# Tuning an antibody against the ATP synthase epsilon chain

How does a binder grip a surface crowded with charge? Charged groups are comfortable in water, and an interface that covers them must offer something in return. This site on the ATP synthase epsilon chain of Idiomarina loihiensis is rich in carboxylates, with basic side chains and small hydrophobic patches among them.

Target sequence: MATQTLNLDVVSAEDKLFSGVVQTVQVTGSEGELGIYPGHAPLLTKIKPGMVRYVSEAGDEELLYVAGGVLEVQPGHVIVLADVAVRGDELDLQEAEAAKKRAEEAIADSGSDVTYAEAIAELSRALAQIDIIRKLKR

Starting antibody Fv: VH: EVQLVESGGGLVKPGGSLRLSCAASGYTINSYQLHWVRQAPGKGLEWIGYITASFNRKHYNEKFKTRFTISVDKAKNSAYLQMNSLRAEDTAVYYCTRGLGQRRILEYWGQGTLVTVSS VL: DIQMTQSPSSLSASVGDRVTITCRASEDIYDELAWYQQKPGKVPKLLIYDASNLQTGVPSRFSGTGSGTDYTLTISSLQPEDVATYFCQQYVTRLLTFGQGTKLEIK

Predicted complex (target, then binder):
Amino acid sequence: MATQTLNLDVVSAEDKLFSGVVQTVQVTGSEGELGIYPGHAPLLTKIKPGMVRYVSEAGDEELLYVAGGVLEVQPGHVIVLADVAVRGDELDLQEAEAAKKRAEEAIADSGSDVTYAEAIAELSRALAQIDIIRKLKR
Amino acid sequence: EVQLVESGGGLVKPGGSLRLSCAASGYTINSYQLHWVRQAPGKGLEWIGYITASFNRKHYNEKFKTRFTISVDKAKNSAYLQMNSLRAEDTAVYYCTRGLGQRRILEYWGQGTLVTVSS
Amino acid sequence: DIQMTQSPSSLSASVGDRVTITCRASEDIYDELAWYQQKPGKVPKLLIYDASNLQTGVPSRFSGTGSGTDYTLTISSLQPEDVATYFCQQYVTRLLTFGQGTKLEIK
Repeated sequence: MATQTLNLDVVSAEDKLFSGVVQTVQVTGSEGELGIYPGHAPLLTKIKPGMVRYVSEAGDEELLYVAGGVLEVQPGHVIVLADVAVRGDELDLQEAEAAKKRAEEAIADSGSDVTYAEAIAELSRALAQIDIIRKLKR
Repeated sequence: EVQLVESGGGLVKPGGSLRLSCAASGYTINSYQLHWVRQAPGKGLEWIGYITASFNRKHYNEKFKTRFTISVDKAKNSAYLQMNSLRAEDTAVYYCTRGLGQRRILEYWGQGTLVTVSS
Repeated sequence: DIQMTQSPSSLSASVGDRVTITCRASEDIYDELAWYQQKPGKVPKLLIYDASNLQTGVPSRFSGTGSGTDYTLTISSLQPEDVATYFCQQYVTRLLTFGQGTKLEIK
């Protein structure tokens, strides 16, 4: 009997973080959340810093942080090519909260459009990490 | 039901090596962190490190990093602690533990296996 | 590393007493603190996580409070079966640390 599964690869420049069979994949896209199921049409899109959530074949939910990158969907196969990828349970709340504070201070002190844009990007990454940590707390 | 069973403890001379096993049942270890914690007789708990089987991510207490190695065998649903250059102060009960879901909160504990390092 | 210091190291109390045990972290741990109970001759057991959430099956006489660097485990009315050593543990970082433990005995 054909199963309702996908092959998922999550890779970064440094490592292959995950490779395996999953039931679903959810990714934070540039325009919002994307849910990828078996049979999803081909898609190539940028992804924002945020969560990659997948459900294993056994039904276990996994959360990853990606610092941005590209999502590629093909029949039966999903590739997340991330700039940086980390399991949600590898995130340190202390580091994420400190990064948030530094970014907020940098926004308040910005003297140029470039400095402001860099601070906003840092804040976005920190908030995404904190959000993932909070979702693990269910 | 989730169960963790340690084995491989015993008496070993200083300078020797020993490999501990942790057999997991009631779940698949692939996506979970498996931690090693030890307790010397009459003493407190000391965290050694953890591994996530599918992601080859290991973290160690710096105290043990050069002498102890954590590994997994996904086919056997088991984790291992390789201990080298053993010293008398390594005498302890060694526990394997699994987190609460995907978190670093130690919910499931095995019964422990005793390692005694003595001449 | 984040160091965890428990107080007191040991205490004796009577059945029915209110017992408090404290745990201080060297840095803010953002409520990412667990408490464990280890009865004599037994393995550790998770009591409380996220500073104040009771693990399933833990009697309601146990409670956790605190924030920042200072956390407290309370037993509202001590029972004979609560004789144990209690440990706090932070998980705010990937490098876990335990407090040194607090041994609780009945007078």

The structures and binding outcomes here are all computed, with no affinity measurements behind them. Antibody residues are marked VH or VL and numbered sequentially along each chain. Each variant is built on the best design so far, the incumbent, and compared with it.

## 1. VH Phe55 and VL Val92

VH Phe55, in CDR-H2, rests against target Leu17, Phe18 and Arg87. VL Val92, in CDR-L3, touches target Leu93 and Gln94 and makes a backbone hydrogen bond with that leucine. What happens on swapping VH Phe55 to Tyr and VL Val92 to Ile?

Prediction: The variant is a much poorer predicted binder, with no reliable placement on the target. A hydroxyl may be unwelcome on the hydrophobic patch, or isoleucine may be too long, but the effects cannot be separated.

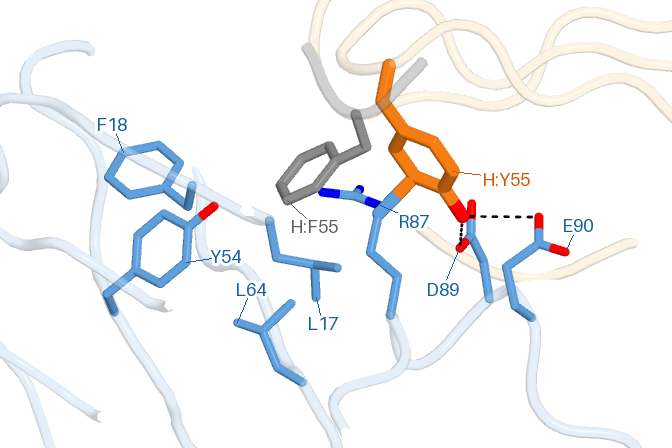
VH Phe55 to Tyr near target Leu17, Phe18 and Arg87, with the old side chain gray, the new one orange and target residues blue. Here and below, any dashes link polar atoms that lie close in one sampled model; only those that persist from model to model count as bonds in the text.

## 2. VH Arg103 and VL Tyr30

VH Arg103, in CDR-H3, lies against target Leu136 and Lys137, close to the lysine's like charge. VL Tyr30, in CDR-L1, covers target Leu93 and Glu97. How does the Fv respond to VH Arg103 to Tyr with VL Tyr30 to Arg?

Prediction: The pair is predicted to impair binding severely, and the complex becomes uncertain. The charges look favorable on paper, so lost packing may matter more, though neither swap can be singled out.

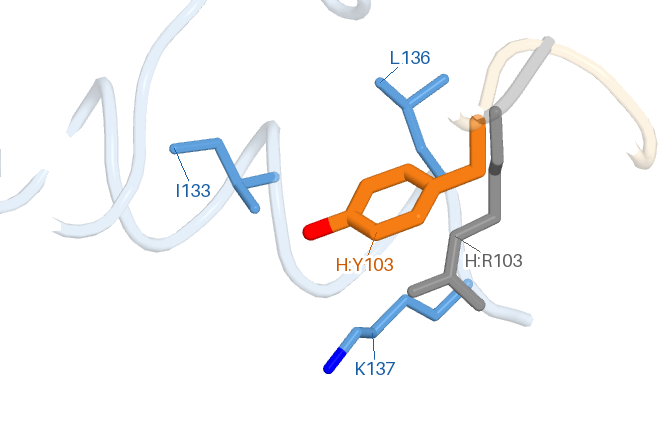
VH Arg103 to Tyr beside target Leu136 and Lys137.

## 3. VL Arg94

This CDR-L3 arginine forms salt bridges with target Asp92 and Glu95, and hydrogen bonds with target Asp92 and the backbone of Glu90. What does VL Arg94 to Tyr do?

Prediction: Predicted binding falls sharply, and no dependable binding mode emerges. A neutral ring probably cannot replace a flexible, positive hydrogen-bond donor among these carboxylates.

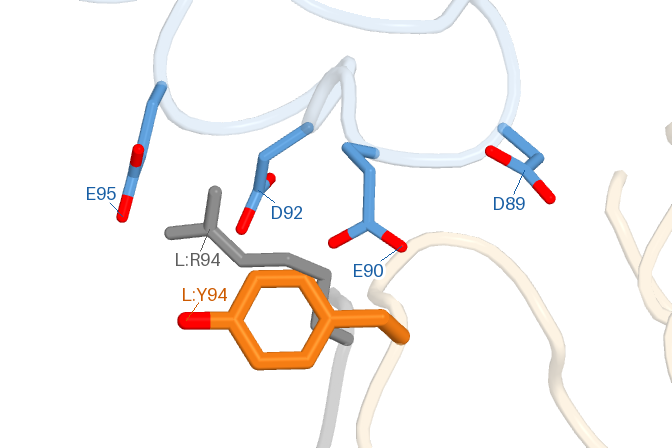
VL Arg94 to Tyr among target Glu90, Asp92 and Glu95.

## 4. VH Thr52

This small CDR-H2 residue touches target Arg87. Tyrosine also carries a hydroxyl, on a longer frame. How does VH Thr52 to Tyr fare?

Prediction: It is a far poorer predicted binder whose position on the target is unresolved. The ring likely needs more room than this spot offers.

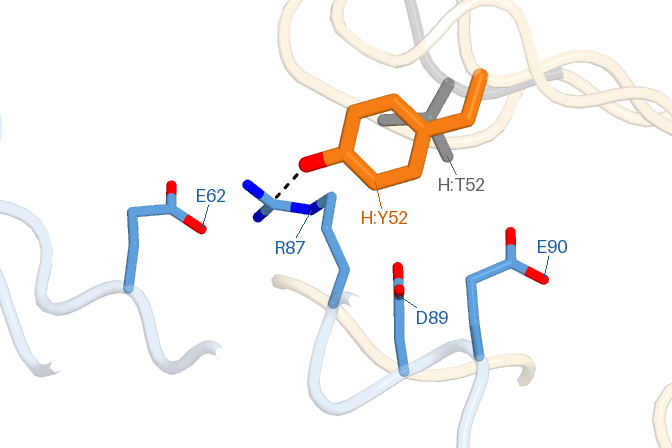
VH Thr52 to Tyr near target Arg87, Asp89 and Glu90.

## 5. VH Tyr32

This CDR-H1 tyrosine only grazes target Asp60. What follows from swapping VH Tyr32 to Arg?

Prediction: The swap is predicted to improve binding, and the variant becomes the incumbent.

The arginine forms salt bridges with target Asp60 and Glu62, a likely source of the gain. Its neighbors adjust: VH Ser31 gives up hydrogen bonds to target Glu62 and Arg87, VH Thr52 leaves that arginine, and both VH Thr52 and Gln102 gain contact with target Asp89.

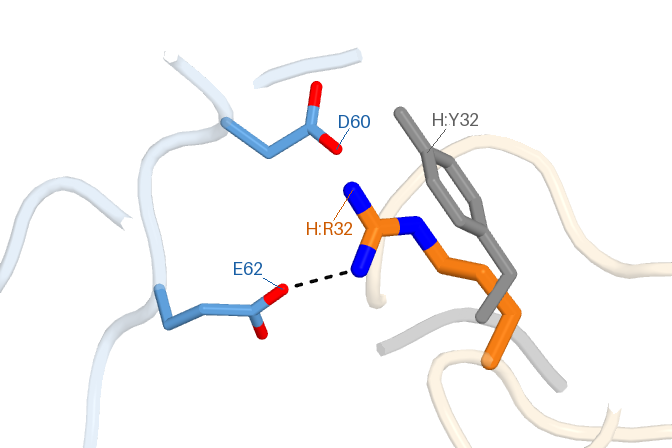
VH Tyr32 to Arg beside target Asp60 and Glu62.

## 6. VL Tyr30

The ring of VL Tyr30 still lies over target Leu93 and Glu97. What is the effect of VL Tyr30 to Ala, which leaves just a methyl group?

Prediction: This is predicted to impair binding greatly, leaving no trustworthy model of the complex. The ring's broad surface appears important, and its loss may also have contributed in variant 2.

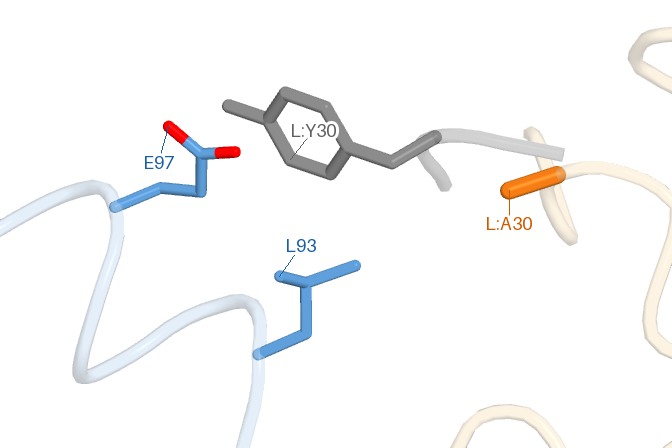
VL Tyr30 to Ala beside target Leu93 and Glu97.

## 7. VL Val92

VL Val92 touches target Leu93 and Gln94 while its backbone bonds to the leucine's. How does the hydrophobic swap VL Val92 to Leu turn out?

Prediction: The result is a much poorer predicted binder that cannot be placed with confidence. Where backbones approach so closely, an extra carbon may be too much. That would also fit the isoleucine in variant 1.

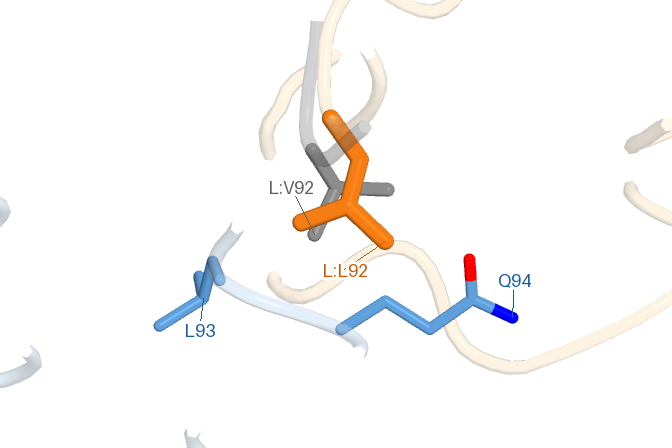
VL Val92 to Leu beside target Leu93 and Gln94.

## 8. VH Gly101 and Arg104

In CDR-H3, VH Gly101 has no lasting target contact, while VH Arg104 hydrogen-bonds to the backbone of target Asp89 and Leu91. What comes of VH Gly101 to Trp with VH Arg104 to Phe?

Prediction: Predicted binding drops steeply, with no convincing arrangement of the partners. Phenylalanine's side chain cannot donate those hydrogen bonds, and tryptophan may distort the loop. Either could be responsible.

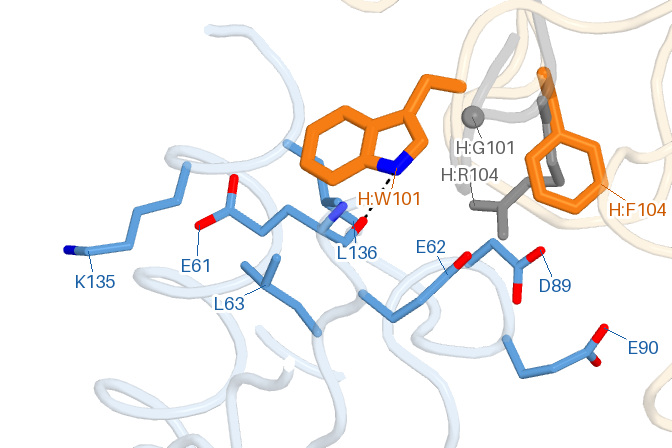
VH Gly101 to Trp and VH Arg104 to Phe, with target residues including Glu62, Asp89 and Leu136.

## 9. VH Leu100

This CDR-H3 leucine touches Arg138, the last residue of the target chain. What does VH Leu100 to Phe change?

Prediction: Predicted binding is about the same, and the incumbent stays. The phenylalanine finds no steady partner. VL Thr93 gains contact with target Asp92, while VH Thr52 loses target Asp89. The leucine's contact seems to be worth little.

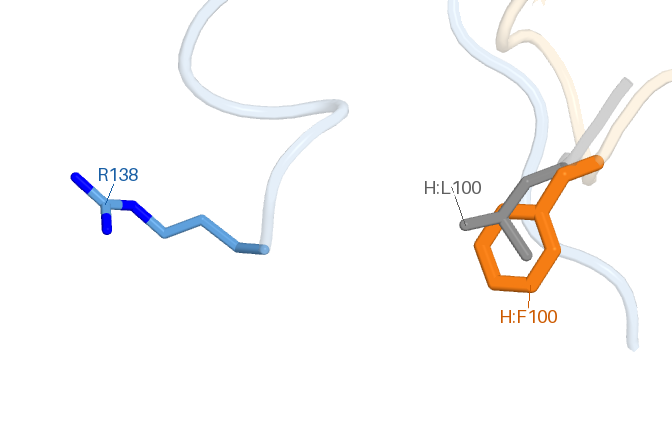
VH Leu100 to Phe near target Arg138.

## 10. VH Gln102 and Arg103

VH Gln102 nestles among target Glu62, Leu63, Gly88, Asp89 and Leu136, hydrogen-bonding to the Leu63 backbone. VH Arg103 also touches target Leu136. What about VH Gln102 to His with VH Arg103 to Glu?

Prediction: Together they are predicted to impair binding heavily, and the interface is no longer well defined. Histidine may miss the backbone bond, or glutamate may suit the generally acidic site badly. The pairing leaves this open.

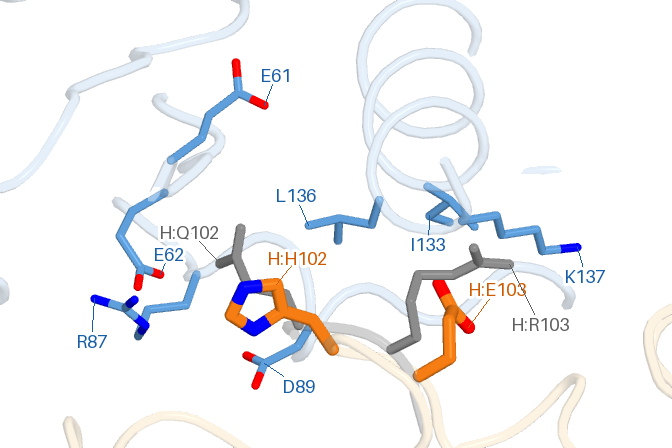
VH Gln102 to His and VH Arg103 to Glu near target Glu62, Asp89, Leu136 and Lys137.

## 11. VH Thr52 and Gln102

VH Thr52 now sits against target Asp89 and Glu90, and VH Gln102 bonds to the backbone of target Leu63. Where does VH Thr52 to Tyr with VH Gln102 to Glu lead?

Prediction: This is a far poorer predicted binder, lacking a credible docked structure. Glutamate would put negative charge near target Glu62 and Asp89, but the tyrosine was damaging alone in variant 4 and may suffice here.

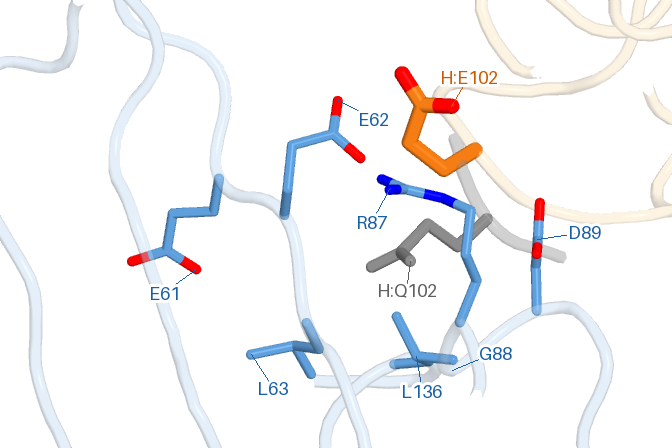
VH Gln102 to Glu among target Glu62, Leu63, Asp89 and Leu136.

## 12. VH Tyr50

This CDR-H2 tyrosine hydrogen-bonds to the backbone of target Asp89. How does another polar residue serve, in VH Tyr50 to Asp?

Prediction: The swap is predicted to impair binding markedly, and the modelled placement is unreliable. Aspartate is probably too short to keep the bond, and it brings negative charge toward target Asp89 and Glu90.

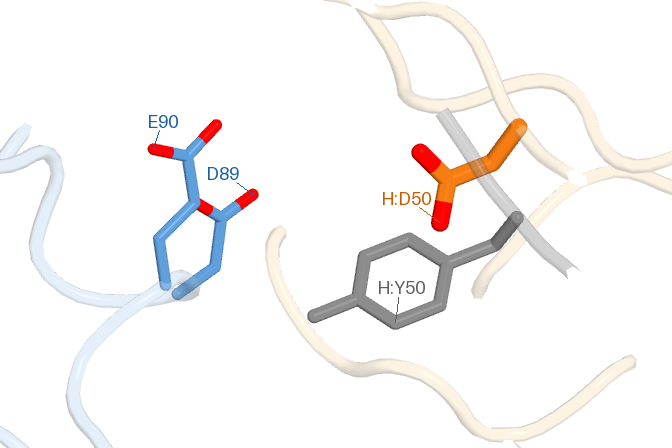
VH Tyr50 to Asp near target Asp89 and Glu90.

## 13. VH Leu100

The incumbent retains VH Leu100 against target Arg138. What does a positive charge do here, in VH Leu100 to Lys?

Prediction: Predicted binding is essentially level, so the leucine stays. The lysine makes no persistent target contact. Elsewhere, VH Asn56 meets target Asp15, VL Thr93 meets target Asp92, and VH Arg103 nears the like charge of target Lys137. Tolerance of both ring and charge suggests a peripheral position.

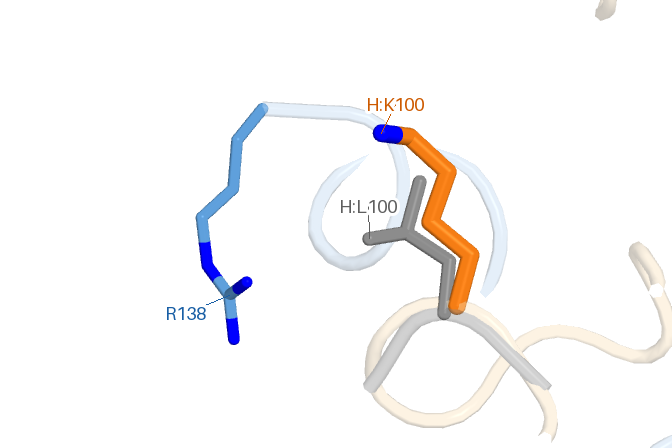
VH Leu100 to Lys near target Arg138.

## 14. VH Thr52

VH Thr52 contacts target Asp89 and Glu90. Valine has nearly its shape, with a methyl replacing the hydroxyl. What is the outcome of VH Thr52 to Val?

Prediction: The variant is a much poorer predicted binder. Valine only brushes target Arg87 and Asp89. VH Phe55 gains contact with target Leu17, Phe18 and Arg87, but VH Arg32 loses its salt bridge to target Glu62, and VH Gln102 loses target Asp89. In this background, the shifted fit may cost more than it returns.

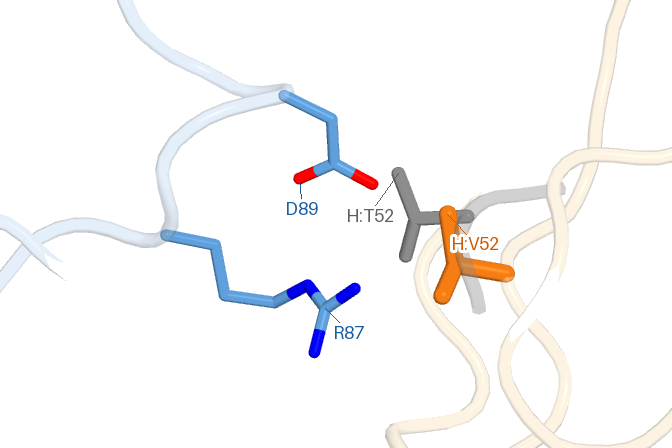
VH Thr52 to Val near target Arg87 and Asp89, with the old binder laid onto the new pose.

## 15. VL Glu32

This CDR-L1 glutamate touches target Leu93. Its starting salt bridge to target Lys137 is absent in the incumbent. How does VL Glu32 to Leu compare?

Prediction: The swap is predicted to improve binding greatly, giving a new incumbent.

Leucine keeps the contact with target Leu93, probably sparing the cost of holding a carboxylate against a hydrophobic side chain. VH Gln33 gains contact with target Asp89, and VH Asn56 reaches target Leu17 and bonds to the Lys16 backbone. VL Val92 loses target Gln94.

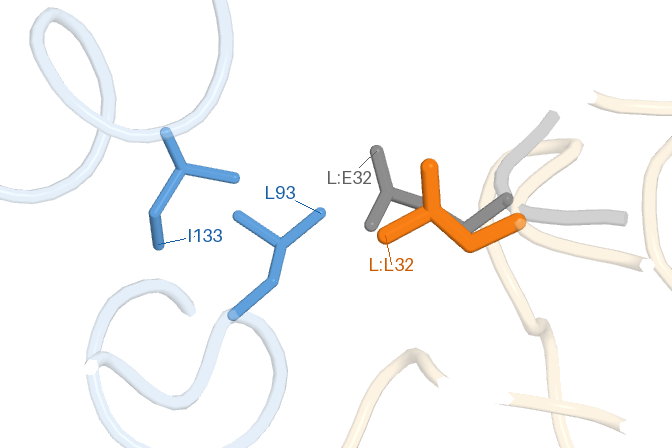
VL Glu32 to Leu beside target Leu93 and Ile133.

## 16. VH Ala53 and VL Leu32

The backbone of VH Ala53, in CDR-H2, hydrogen-bonds to target Asp89, and VL Leu32 touches target Leu93. What results from VH Ala53 to Pro with VL Leu32 to Glu?

Prediction: Predicted binding is far weaker, although the glutamate regains its salt bridge to target Lys137.

Proline, which lacks a backbone NH, has no steady target contact. VH Tyr50 and Asn56 lose their bonds to the target backbone, while VH Gln33 and Thr52 form new hydrogen bonds to target Asp89 and Glu90, respectively. Undoing the previous gain plausibly explains part of the drop, and proline's share is unknown.

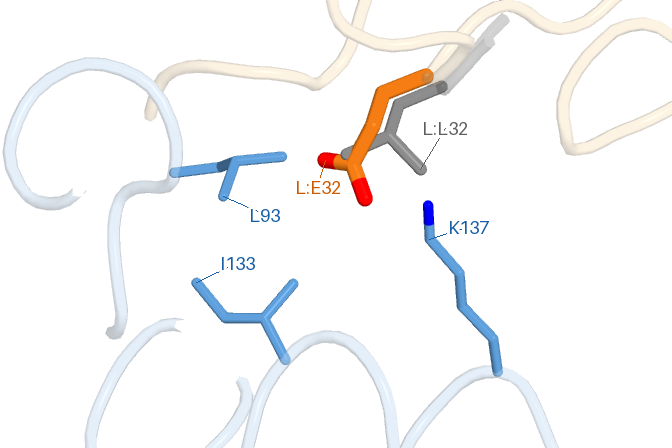
VL Leu32 to Glu beside target Leu93, Ile133 and Lys137.

## 17. VH Gln33 and Thr52

VH Gln33, in CDR-H1, touches target Asp89, and VH Thr52 touches target Asp89 and Glu90. What happens with VH Gln33 to Ser and VH Thr52 to Val?

Prediction: The variant is a better predicted binder and takes over as incumbent.

Serine hardly reaches target Asp89, while valine settles against target Arg87 and Glu90. VH Ser54 gains target Phe18, and VH Phe55 gains target Leu17 and Phe18. VH Ala53 loses its bond to target Asp89, and VH Asn56 leaves target Lys16 and Leu17.

The smaller serine may give CDR-H2 room to reseat. However, VL Leu32 is also new since variant 14, so serine cannot be credited for valine's different showing.

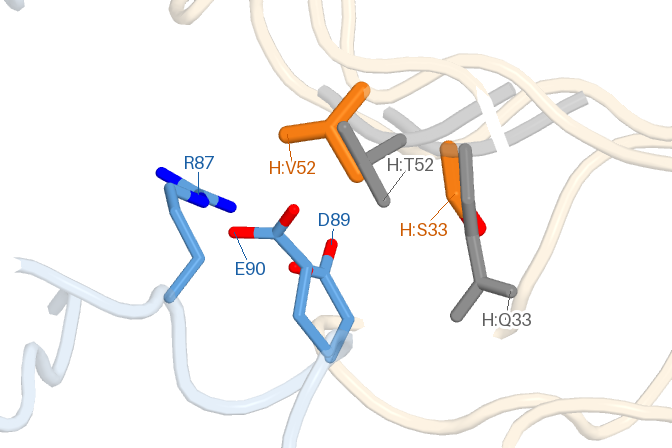
VH Gln33 to Ser and VH Thr52 to Val near target Arg87, Asp89 and Glu90.

## The resulting design

Variant 17 is the best overall, a far better predicted binder than the start, with a confidently modelled interface. It carries VH Tyr32 to Arg, VH Gln33 to Ser, VH Thr52 to Val and VL Glu32 to Leu.

Final sequence: VH: EVQLVESGGGLVKPGGSLRLSCAASGYTINSRSLHWVRQAPGKGLEWIGYIVASFNRKHYNEKFKTRFTISVDKAKNSAYLQMNSLRAEDTAVYYCTRGLGQRRILEYWGQGTLVTVSS VL: DIQMTQSPSSLSASVGDRVTITCRASEDIYDLLAWYQQKPGKVPKLLIYDASNLQTGVPSRFSGTGSGTDYTLTISSLQPEDVATYFCQQYVTRLLTFGQGTKLEIK

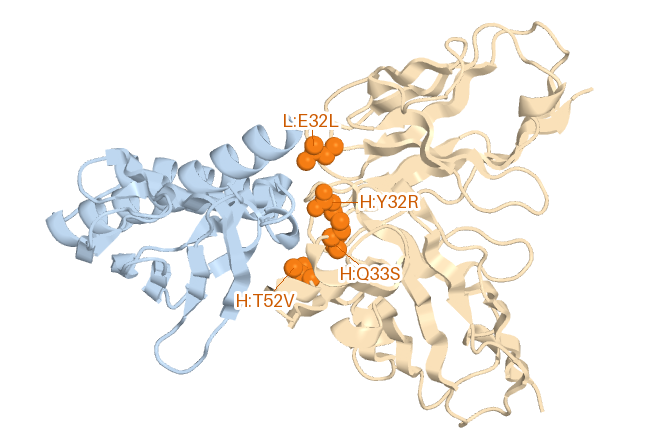
The whole final complex, with the target pale blue, the binder pale orange and side chains that differ from the start as orange spheres.

## What this target wants

The predictions favor arginine facing the acidic clusters: VH Arg32 at target Asp60 and Glu62, and VL Arg94 at target Glu90 and Glu95. Around target Leu93, they favor a ring at VL Tyr30, a hydrophobic VL Leu32 and a compact VL Val92.

Hydrogen bonds to the target backbone come from VH Tyr50, Gln102 and Arg104, while VH Phe55 covers target Leu17 and Phe18. The last three of these binder residues are only changed in paired swaps, so their individual importance is less certain. VH position 52 appears to need a small side chain, with valine's value depending on the surrounding sequence. VH position 100 tolerates varied chemistry without predicted gain.

The predictions argue against extra bulk at VH 52 or VL 92, aspartate at VH 50, and removing the VL Tyr30 ring or VL Arg94. They also disfavor glutamate at VL 32, even though it can form a salt bridge with target Lys137.